# Side-chain swaps in a nanobody against a DUF2750 protein

The target was a DUF2750 domain-containing protein from Mycobacteriales.

Target sequence: MDETSAGAAAAAILDELVGPFYDADGVTGYLGLDGDDLARMVAAEQVIWVPLAGGTPVFPAWQFPDGRWVDERLLTVWQALRRAAEPWTAACWMCAPSADLDDQTAITYLTRGPRDPRRLDTVLARASEDGARWLQ

Starting nanobody, numbered sequentially along the chain: QVQLVESGGGLVQAGGSLRLSCAASGYNPNIIMLGWYRQAPGKERELVAGILRLGDKTYYADSVKGRFTISRDNAKNTVYLQMNSLKPEDTAVYYCAALDATYLFTIYWGQGTQVTVSS

In silico complex, binder last:
């Protein structure tokens, strides 16, 4: 059996769902950070990240919708999910469309819809509810 | 540890239908995708259909789009593959699979169920 080929197909689905990604050099160049700053942000959940197969973090580009900084609304949702889930699980959650969010992802719902604080409240309530079930 | 048990395989004539079931137990919150792979003799195992555990997003190989439907019943922890308009080329052992994000791209496999489509 070729588990490497099977894993590659699954990874391609996840890459399409969650990507595209910056690597560390891309993020540090983009945000004007040094590598020590980025490592601290990763450890403190101050940036959205997922590990590649070797553990190396990569950074979904959608977290920078204005092209400058991590979107604080998305980061708040990420932090809520990370209390209960691994990085890939949290990222997939944010990228999955839901009927409760007008058939949008949490990302699109928060960043392309009306700037209404109730939208963040709705997404956080869903994240908290799912996280609570995961910890049972 | 997640355990996957397939059923529903068999012999069917071309144009016919089969429904595969996969009962899953031992879930953890980081099982992010469930799916079906298939492997014909002498060929590589290929992804046929996948469904995210979190949300309703599905994936289908081009060769089965429009003919196969993946779904799940969360109450029964069961994933289904409805296979319609079957072709001899669909003959393979079908494996249920679970992708575990805890171990990054670790795939747990069922034991497989044979599907044979005769012309």
């Amino acid at each position: 059996m070729d588990e490497t080929s099977a894993g590659a197909a699954a990874a391609a689905i996840l890459d399409e769902l969650v990507g595209p990604f910056y690597d560390a050099d891309g993020v540090t160049g983009y945000l004007g950070l040094d590598g020590d700053d980025l490592a601290r942000m990763v450890a403190a959940e101050q940036v959205i990240w997922v590990p590649l197969a070797g553990g190396t973090p990569v950074f979904p580009a959608w977290q920078f919708p204005d092209g400058r900084w991590v979107d604080e609304r998305l980061l708040t949702v990420w932090q809520a999910l990370r209390r209960a889930a691994e990085p890939w699980t949290a990222a997939c959650w944010m990228c999955a469309p839901s009927a409760d969010l007008d058939d949008q992802t949490a990302i699109t719902y928060l960043t392309r819809g009306p700037r209404d604080p109730r939208r963040l409240d709705t997404v956080l309530a869903r994240a908290s509810e799912d996280g609570a079930r995961w910890l049972q | 540890q997640v355990q996957l048990v397939e059923s529903g395989g068999g012999l069917v004539q071309a144009g016919g239908s089969l429904r595969l079931s996969c009962a899953a137990s031992g879930y953890n919150p980081n099982i992010i995708m469930l799916g079906w792979y298939r492997q014909a003799p002498g060929k590589e195992r290929e992804l046929v259909a996948g469904i995210l555990r979190l949300g309703d997003k599905t994936y289908y190989a081009d060769s089965v789009k429009g003919r196969f439907t993946i779904s799940r019943d969360n109450a029964k922890n069961t994933v289904y593959l409805q296979m319609n308009s079957l072709k001899p080329e669909d003959t393979a052992v079908y494996y249920c699979a679970a992708l575990d994000a805890t171990y990054l791209f670790t795939i747990y496999w069922g034991q497989g169920t044979q599907v044979t489509v005769s012309s």

All structures and binding effects described here were inferred by computation, not measured.

## 1. p.Ile32Met and p.Leu99Val

The first variant changed two binder residues: Ile32 in CDR1, which lay against target Leu14 and Thr89, and Leu99 in CDR3, which touched target Ala10 and Leu14. It ranked worse than the starting design, which remained the baseline.

Met32 kept both partners and added target Cys92, but Val99 reached only Ala10. Elsewhere, binder Ala101 met target Trp88, while binder Leu54 and Leu104 lost target Trp134 and Pro51, respectively. Valine may have been too short to cover Leu14, although neither swap was tested alone.

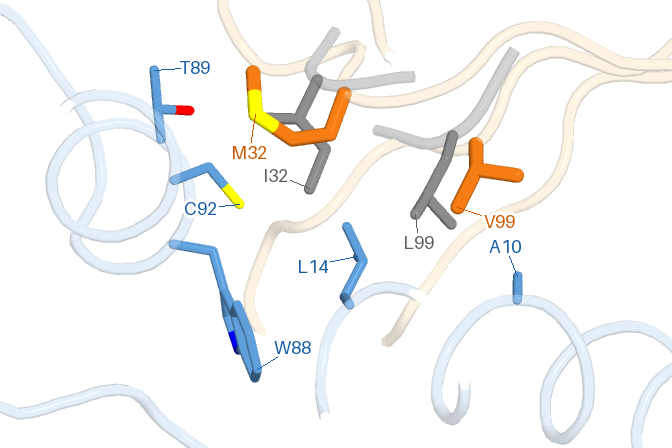
The p.Ile32Met and p.Leu99Val swaps, with old side chains in gray, new ones in orange, and target Ala10, Leu14, Trp88, Thr89 and Cys92 in blue. Each close-up shows one of several predicted models, with close polar atoms joined by dashes; the text follows the consensus of the predictions, so the two can differ.

## 2. p.Asn30Lys

Binder Asn30, in CDR1, rested against target Glu86 and hydrogen-bonded to its backbone and to target Thr89. Lysine here was expected to reduce affinity greatly and was not kept.

Lys30 still touched Glu86 but made neither hydrogen bond, and a new contact between binder Phe105 and target Ala53 did not compensate. The short amide probably placed its polar atoms with a precision that a long, flexible amine could not match.

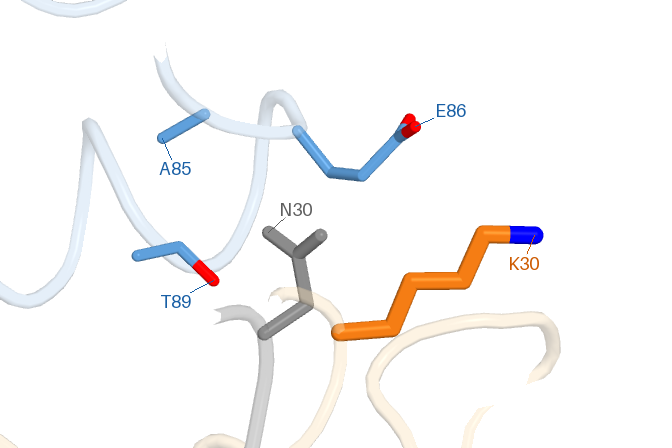
The p.Asn30Lys swap beside target Ala85, Glu86 and Thr89.

## 3. p.Asn30Arg and p.Leu52Phe

Arginine replaced the same hydrogen-bonding asparagine, and phenylalanine replaced CDR2 Leu52, which touched target Leu17. The pair ranked far worse, so the baseline stood.

The binder could not be placed reliably on the target, leaving no contacts to interpret. Loss of the Asn30 hydrogen bonds would fit the lysine result, but the larger ring at position 52 may also have contributed.

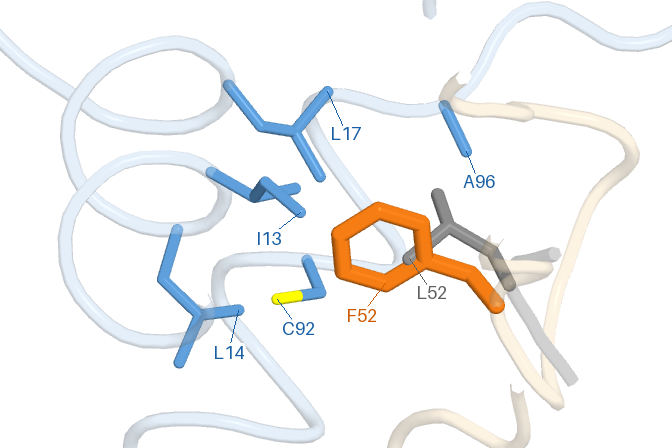
The p.Leu52Phe swap with target Ile13, Leu14, Leu17, Cys92 and Ala96.

## 4. p.Phe105Gly

This swap removed the side chain of CDR3 Phe105, which sat against target Leu14 and Trp88. Predicted affinity fell, and phenylalanine stayed.

Gly105 made no lasting contact, and its neighbor Leu104 lost target Pro51 and Ala53. Glycine likely both uncovered a hydrophobic patch and loosened the loop.

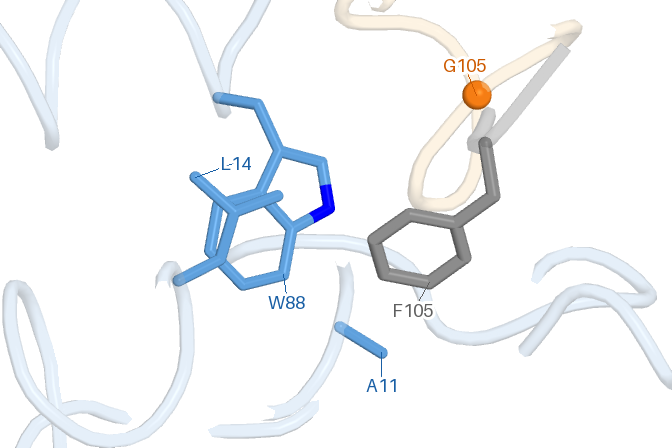
The p.Phe105Gly swap near target Ala11, Leu14 and Trp88.

## 5. p.Met33Leu

Met33 in CDR1 leaned on Ile13 in a target helix. With leucine there, the variant ranked better and became the baseline.

Leu33 retained Ile13 and also reached target Ala10, about one helical turn away. Its branched, less flexible side chain plausibly fitted this nonpolar face more snugly, with less freedom to lose on binding.

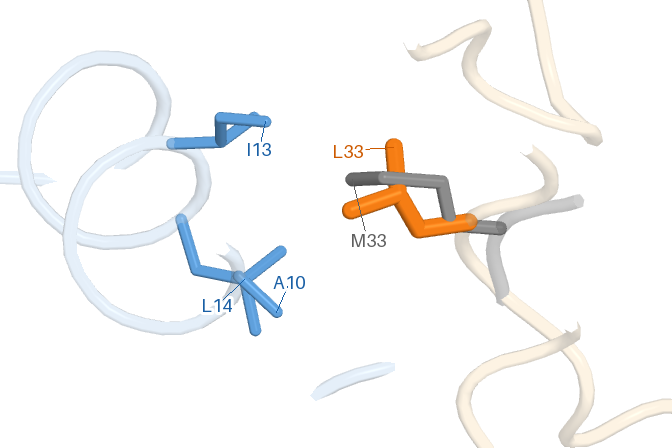
The p.Met33Leu swap beside target Ala10, Ile13 and Leu14.

## 6. p.Leu54Phe

In CDR2, Leu54 contacted target Trp93 and Trp134. Phenylalanine was expected to enhance affinity, and it joined Leu33 in the baseline.

Phe54 kept both tryptophans and extended to target Thr89. A broad, flat ring probably filled this aromatic site more completely than leucine had.

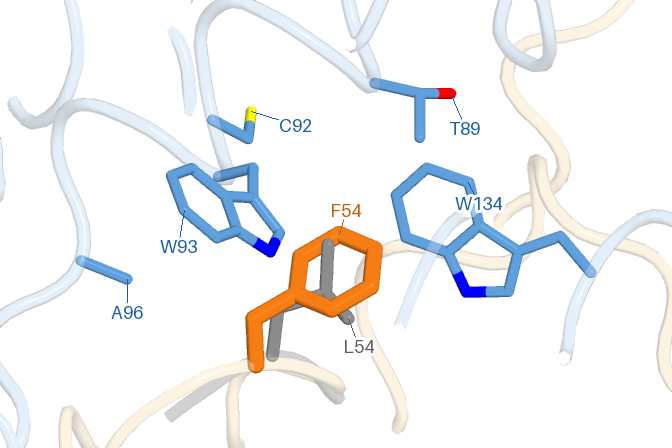
The p.Leu54Phe swap among target Thr89, Cys92, Trp93, Ala96 and Trp134.

## 7. p.Leu33Gly and p.Phe105Trp

Binder Leu33, which covered target Ala10 and Ile13, lost its side chain, while binder Phe105, against target Leu14 and Trp88, grew larger. This variant ranked worse and was set aside.

Gly33 had no persistent partner. Trp105 kept Trp88 but traded Leu14 for target Gly7 and Ala11. In CDR2, Phe54 gained target Cys92, Leu52 lost target Ala96, and Asp56 lost the hydrogen bonds it made in the baseline to the backbone of target Pro97 and Ala99. Stripping position 33 was a plausible cause, though its effect could not be separated from the tryptophan's.

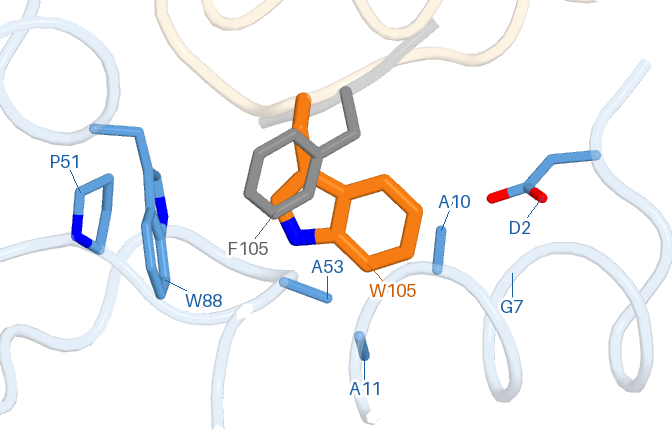
The p.Phe105Trp swap with target residues including Gly7, Ala10, Ala11 and Trp88.

## 8. p.Leu33Val and p.Thr102Trp

Here binder Leu33, still over target Ala10 and Ile13, was shortened, and CDR3 Thr102, which only grazed target Glu86, was enlarged. A large reduction in affinity was predicted, and neither swap went forward.

Val33 merely brushed target Ile13 and Leu14, while Trp102 settled against Glu86. The backbone of binder Pro29 gained a hydrogen bond to target Thr89, and binder Ile32 and Phe54 reached target Cys92. These additions may have counted for less than the lost fit at position 33, but the tryptophan could have carried its own cost.

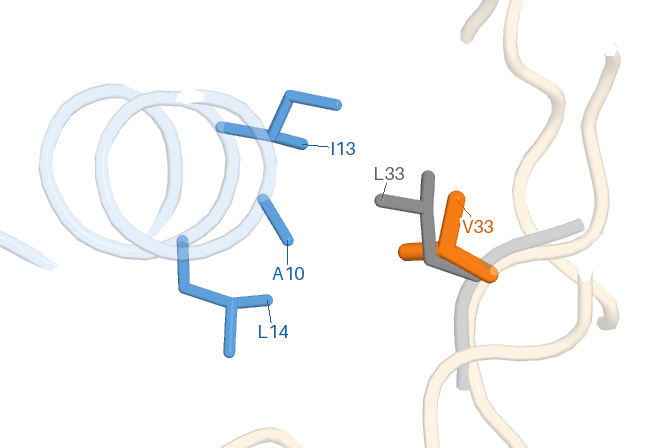
The p.Leu33Val swap next to target Ala10, Ile13 and Leu14.

## 9. p.Pro29Gly and p.Asp56Pro

Pro29 in CDR1 touched target Trp134. Asp56 in CDR2 hydrogen-bonded to the backbone of target Pro97 and Ala99, but lay near the like charge of target Asp103. Swapping both left the ranking essentially unchanged, and the baseline was retained.

Gly29 only skimmed target Thr89 and Trp134, as Pro56 did Pro97. Binder Phe54 picked up target Cys92, and binder Lys57 met target Leu17. Either the lost interactions mattered little, or the new contacts and relief of charge repulsion offset them.

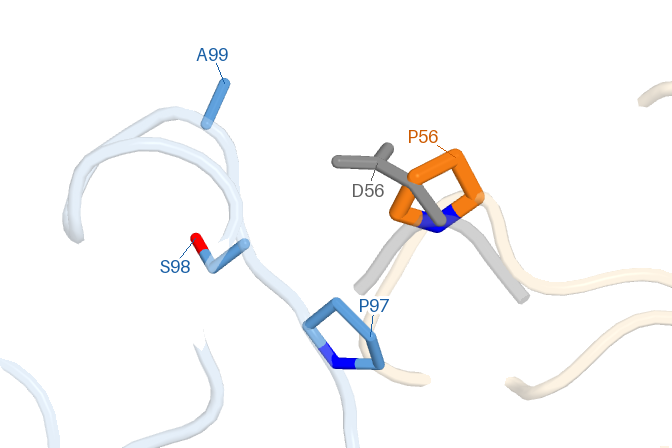
The p.Asp56Pro swap alongside target Pro97, Ser98 and Ala99.

## 10. p.Tyr59Asn

Tyr59 in CDR2 lay against target Ile13. The asparagine variant ranked far worse and was dropped.

Asn59 still touched Ile13, and binder Phe54 gained target Cys92. However, binder Leu52 lost target Ala96, and binder Asp56 lost its hydrogen bonds to the target backbone. A small polar amide was probably a poor cover for isoleucine, and the ring may also have helped position CDR2.

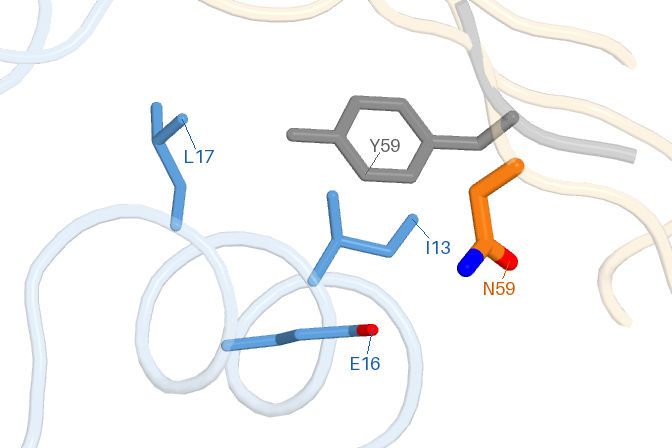
The p.Tyr59Asn swap near target Ile13, Glu16 and Leu17.

## 11. p.Leu99Met

Binder Leu99, in contact with target Ala10 and Leu14, was now changed on its own. Methionine was expected to reduce affinity, so leucine remained.

Met99 had the same partners, so the contacts did not explain the result. As at position 33, leucine's shape and lower flexibility may have suited this helix better.

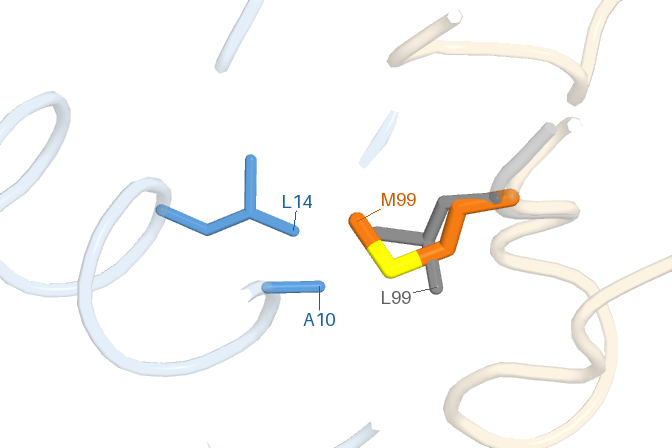
The p.Leu99Met swap with target Ala10 and Leu14.

## 12. p.Gly55Ser and p.Phe105Leu

Gly55 in CDR2 made only glancing contact with target Ala96, Pro97, Ser98 and Arg126, while binder Phe105 rested on target Leu14 and Trp88. The double swap ranked better, and both changes entered the baseline.

Ser55 sat against Ala96 and Pro97, and Leu105 preserved the ring's partners. Binder Ile32 and Phe54 gained target Cys92, although binder Asp56 lost its hydrogen bonds to target Pro97 and Ala99. Serine may have filled a small gap, or leucine allowed closer seating, but neither could be credited alone.

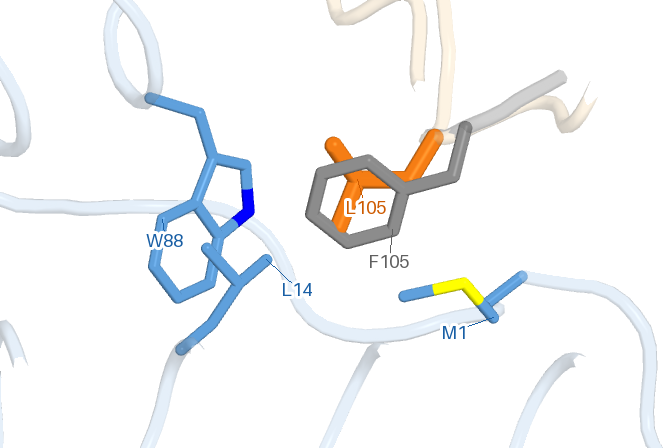
The p.Phe105Leu swap beside target Met1, Leu14 and Trp88.

## 13. p.Ser55Val

The binder's new Ser55, against target Ala96 and Pro97, was exchanged for valine. Expected affinity dropped sharply, and serine was kept.

Val55 held Ala96 but lost Pro97. Since both glycine and serine had been accommodated, a bulkier, beta-branched residue probably suited either the space or the local backbone poorly.

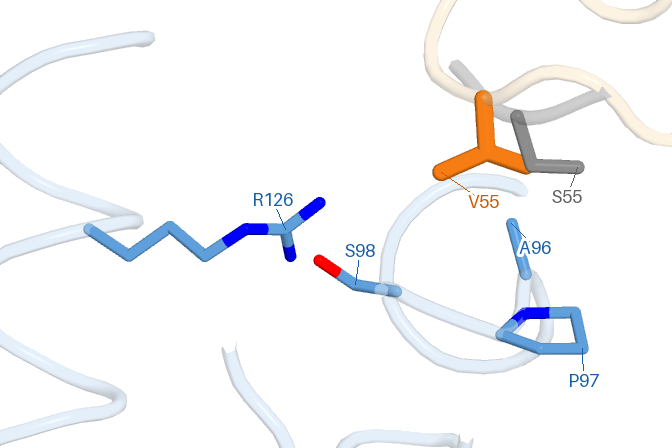
The p.Ser55Val swap with target Ala96, Pro97, Ser98 and Arg126.

## 14. p.Thr102Trp

Tryptophan again replaced binder Thr102, which had only marginal contact with target Glu86, this time as a single swap. It ranked worse and was not adopted.

Trp102 likewise scarcely reached Glu86, and the contacts offered no clear cause. The large ring may simply have stayed exposed. This suggested that Val33 need not have borne the whole loss in variant 8.

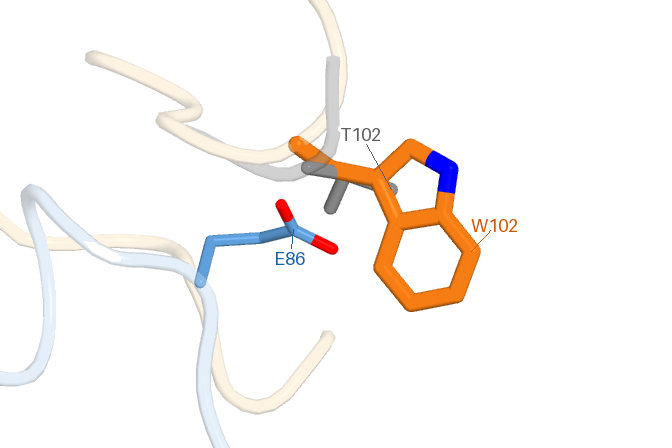
The p.Thr102Trp swap near target Glu86.

## 15. p.Ile32Tyr

In the baseline, binder Ile32 nestled among target Leu14, Thr89 and Cys92. Tyrosine was expected to reduce affinity substantially, leaving the baseline as it was.

Tyr32 kept Leu14 and Cys92 and hydrogen-bonded to the backbone of target Ala10, but lost Thr89. Binder Ser55 gained a hydrogen bond to the backbone of target Pro97, and binder Ala101 met target Trp88. Meanwhile, binder Phe54, Leu99 and Leu104 lost target Cys92, Leu14 and Pro51, respectively. The ring likely disturbed hydrophobic packing worth more than the new hydrogen bonds.

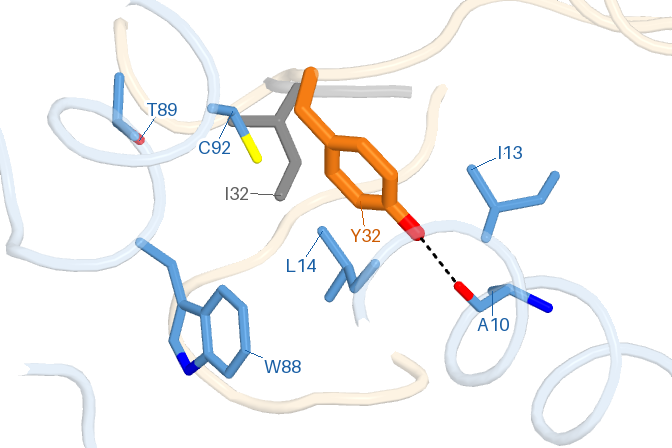
The p.Ile32Tyr swap among target Ala10, Ile13, Leu14, Trp88, Thr89 and Cys92.

## The final design

The best design was variant 12, carrying p.Met33Leu, p.Leu54Phe, p.Gly55Ser and p.Phe105Leu. It ranked far better than the start, and its interface was predicted with confidence.

Final sequence: QVQLVESGGGLVQAGGSLRLSCAASGYNPNIILLGWYRQAPGKERELVAGILRFSDKTYYADSVKGRFTISRDNAKNTVYLQMNSLKPEDTAVYYCAALDATYLLTIYWGQGTQVTVSS

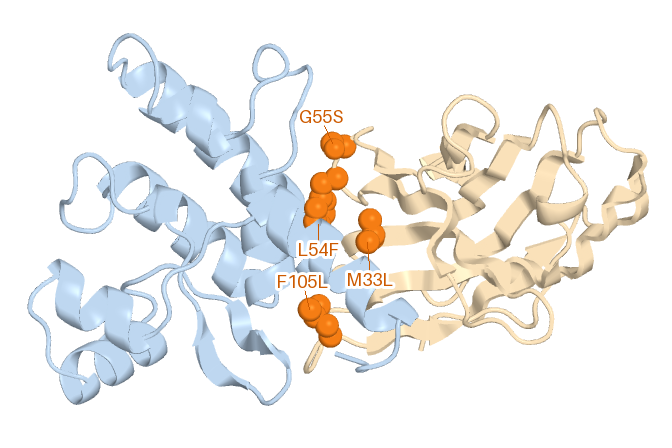
The whole final complex, with the target in pale blue, the binder in pale orange and side chains that differ from the start as orange spheres.

## What this target wants from a binder

The predictions favored a closely fitted hydrophobic cover for target Ala10, Ile13 and Leu14, supplied by binder Ile32, Leu33, Tyr59 and Leu99. Leucine at binder position 105 sufficed against target Leu14 and Trp88. They also favored an aromatic ring at binder position 54 beside target Trp93 and Trp134, a small residue such as serine at 55, and asparagine at 30 for hydrogen bonds to target Glu86 and Thr89. Framework Tyr37, Glu44, Arg45, Leu47 and Trp109 contacted the target between Ser5 and Ile13, but were never varied.

The predictions disfavored long, positively charged residues at binder position 30, tyrosine at 32, valine at 55, asparagine at 59, methionine at 99, tryptophan at 102 and glycine at 105. Shorter residues at 33 and 99 also fared poorly, though only paired swaps tested them. Overall, side-chain fit appeared to matter more than added contacts, especially when those came at the expense of existing hydrophobic packing.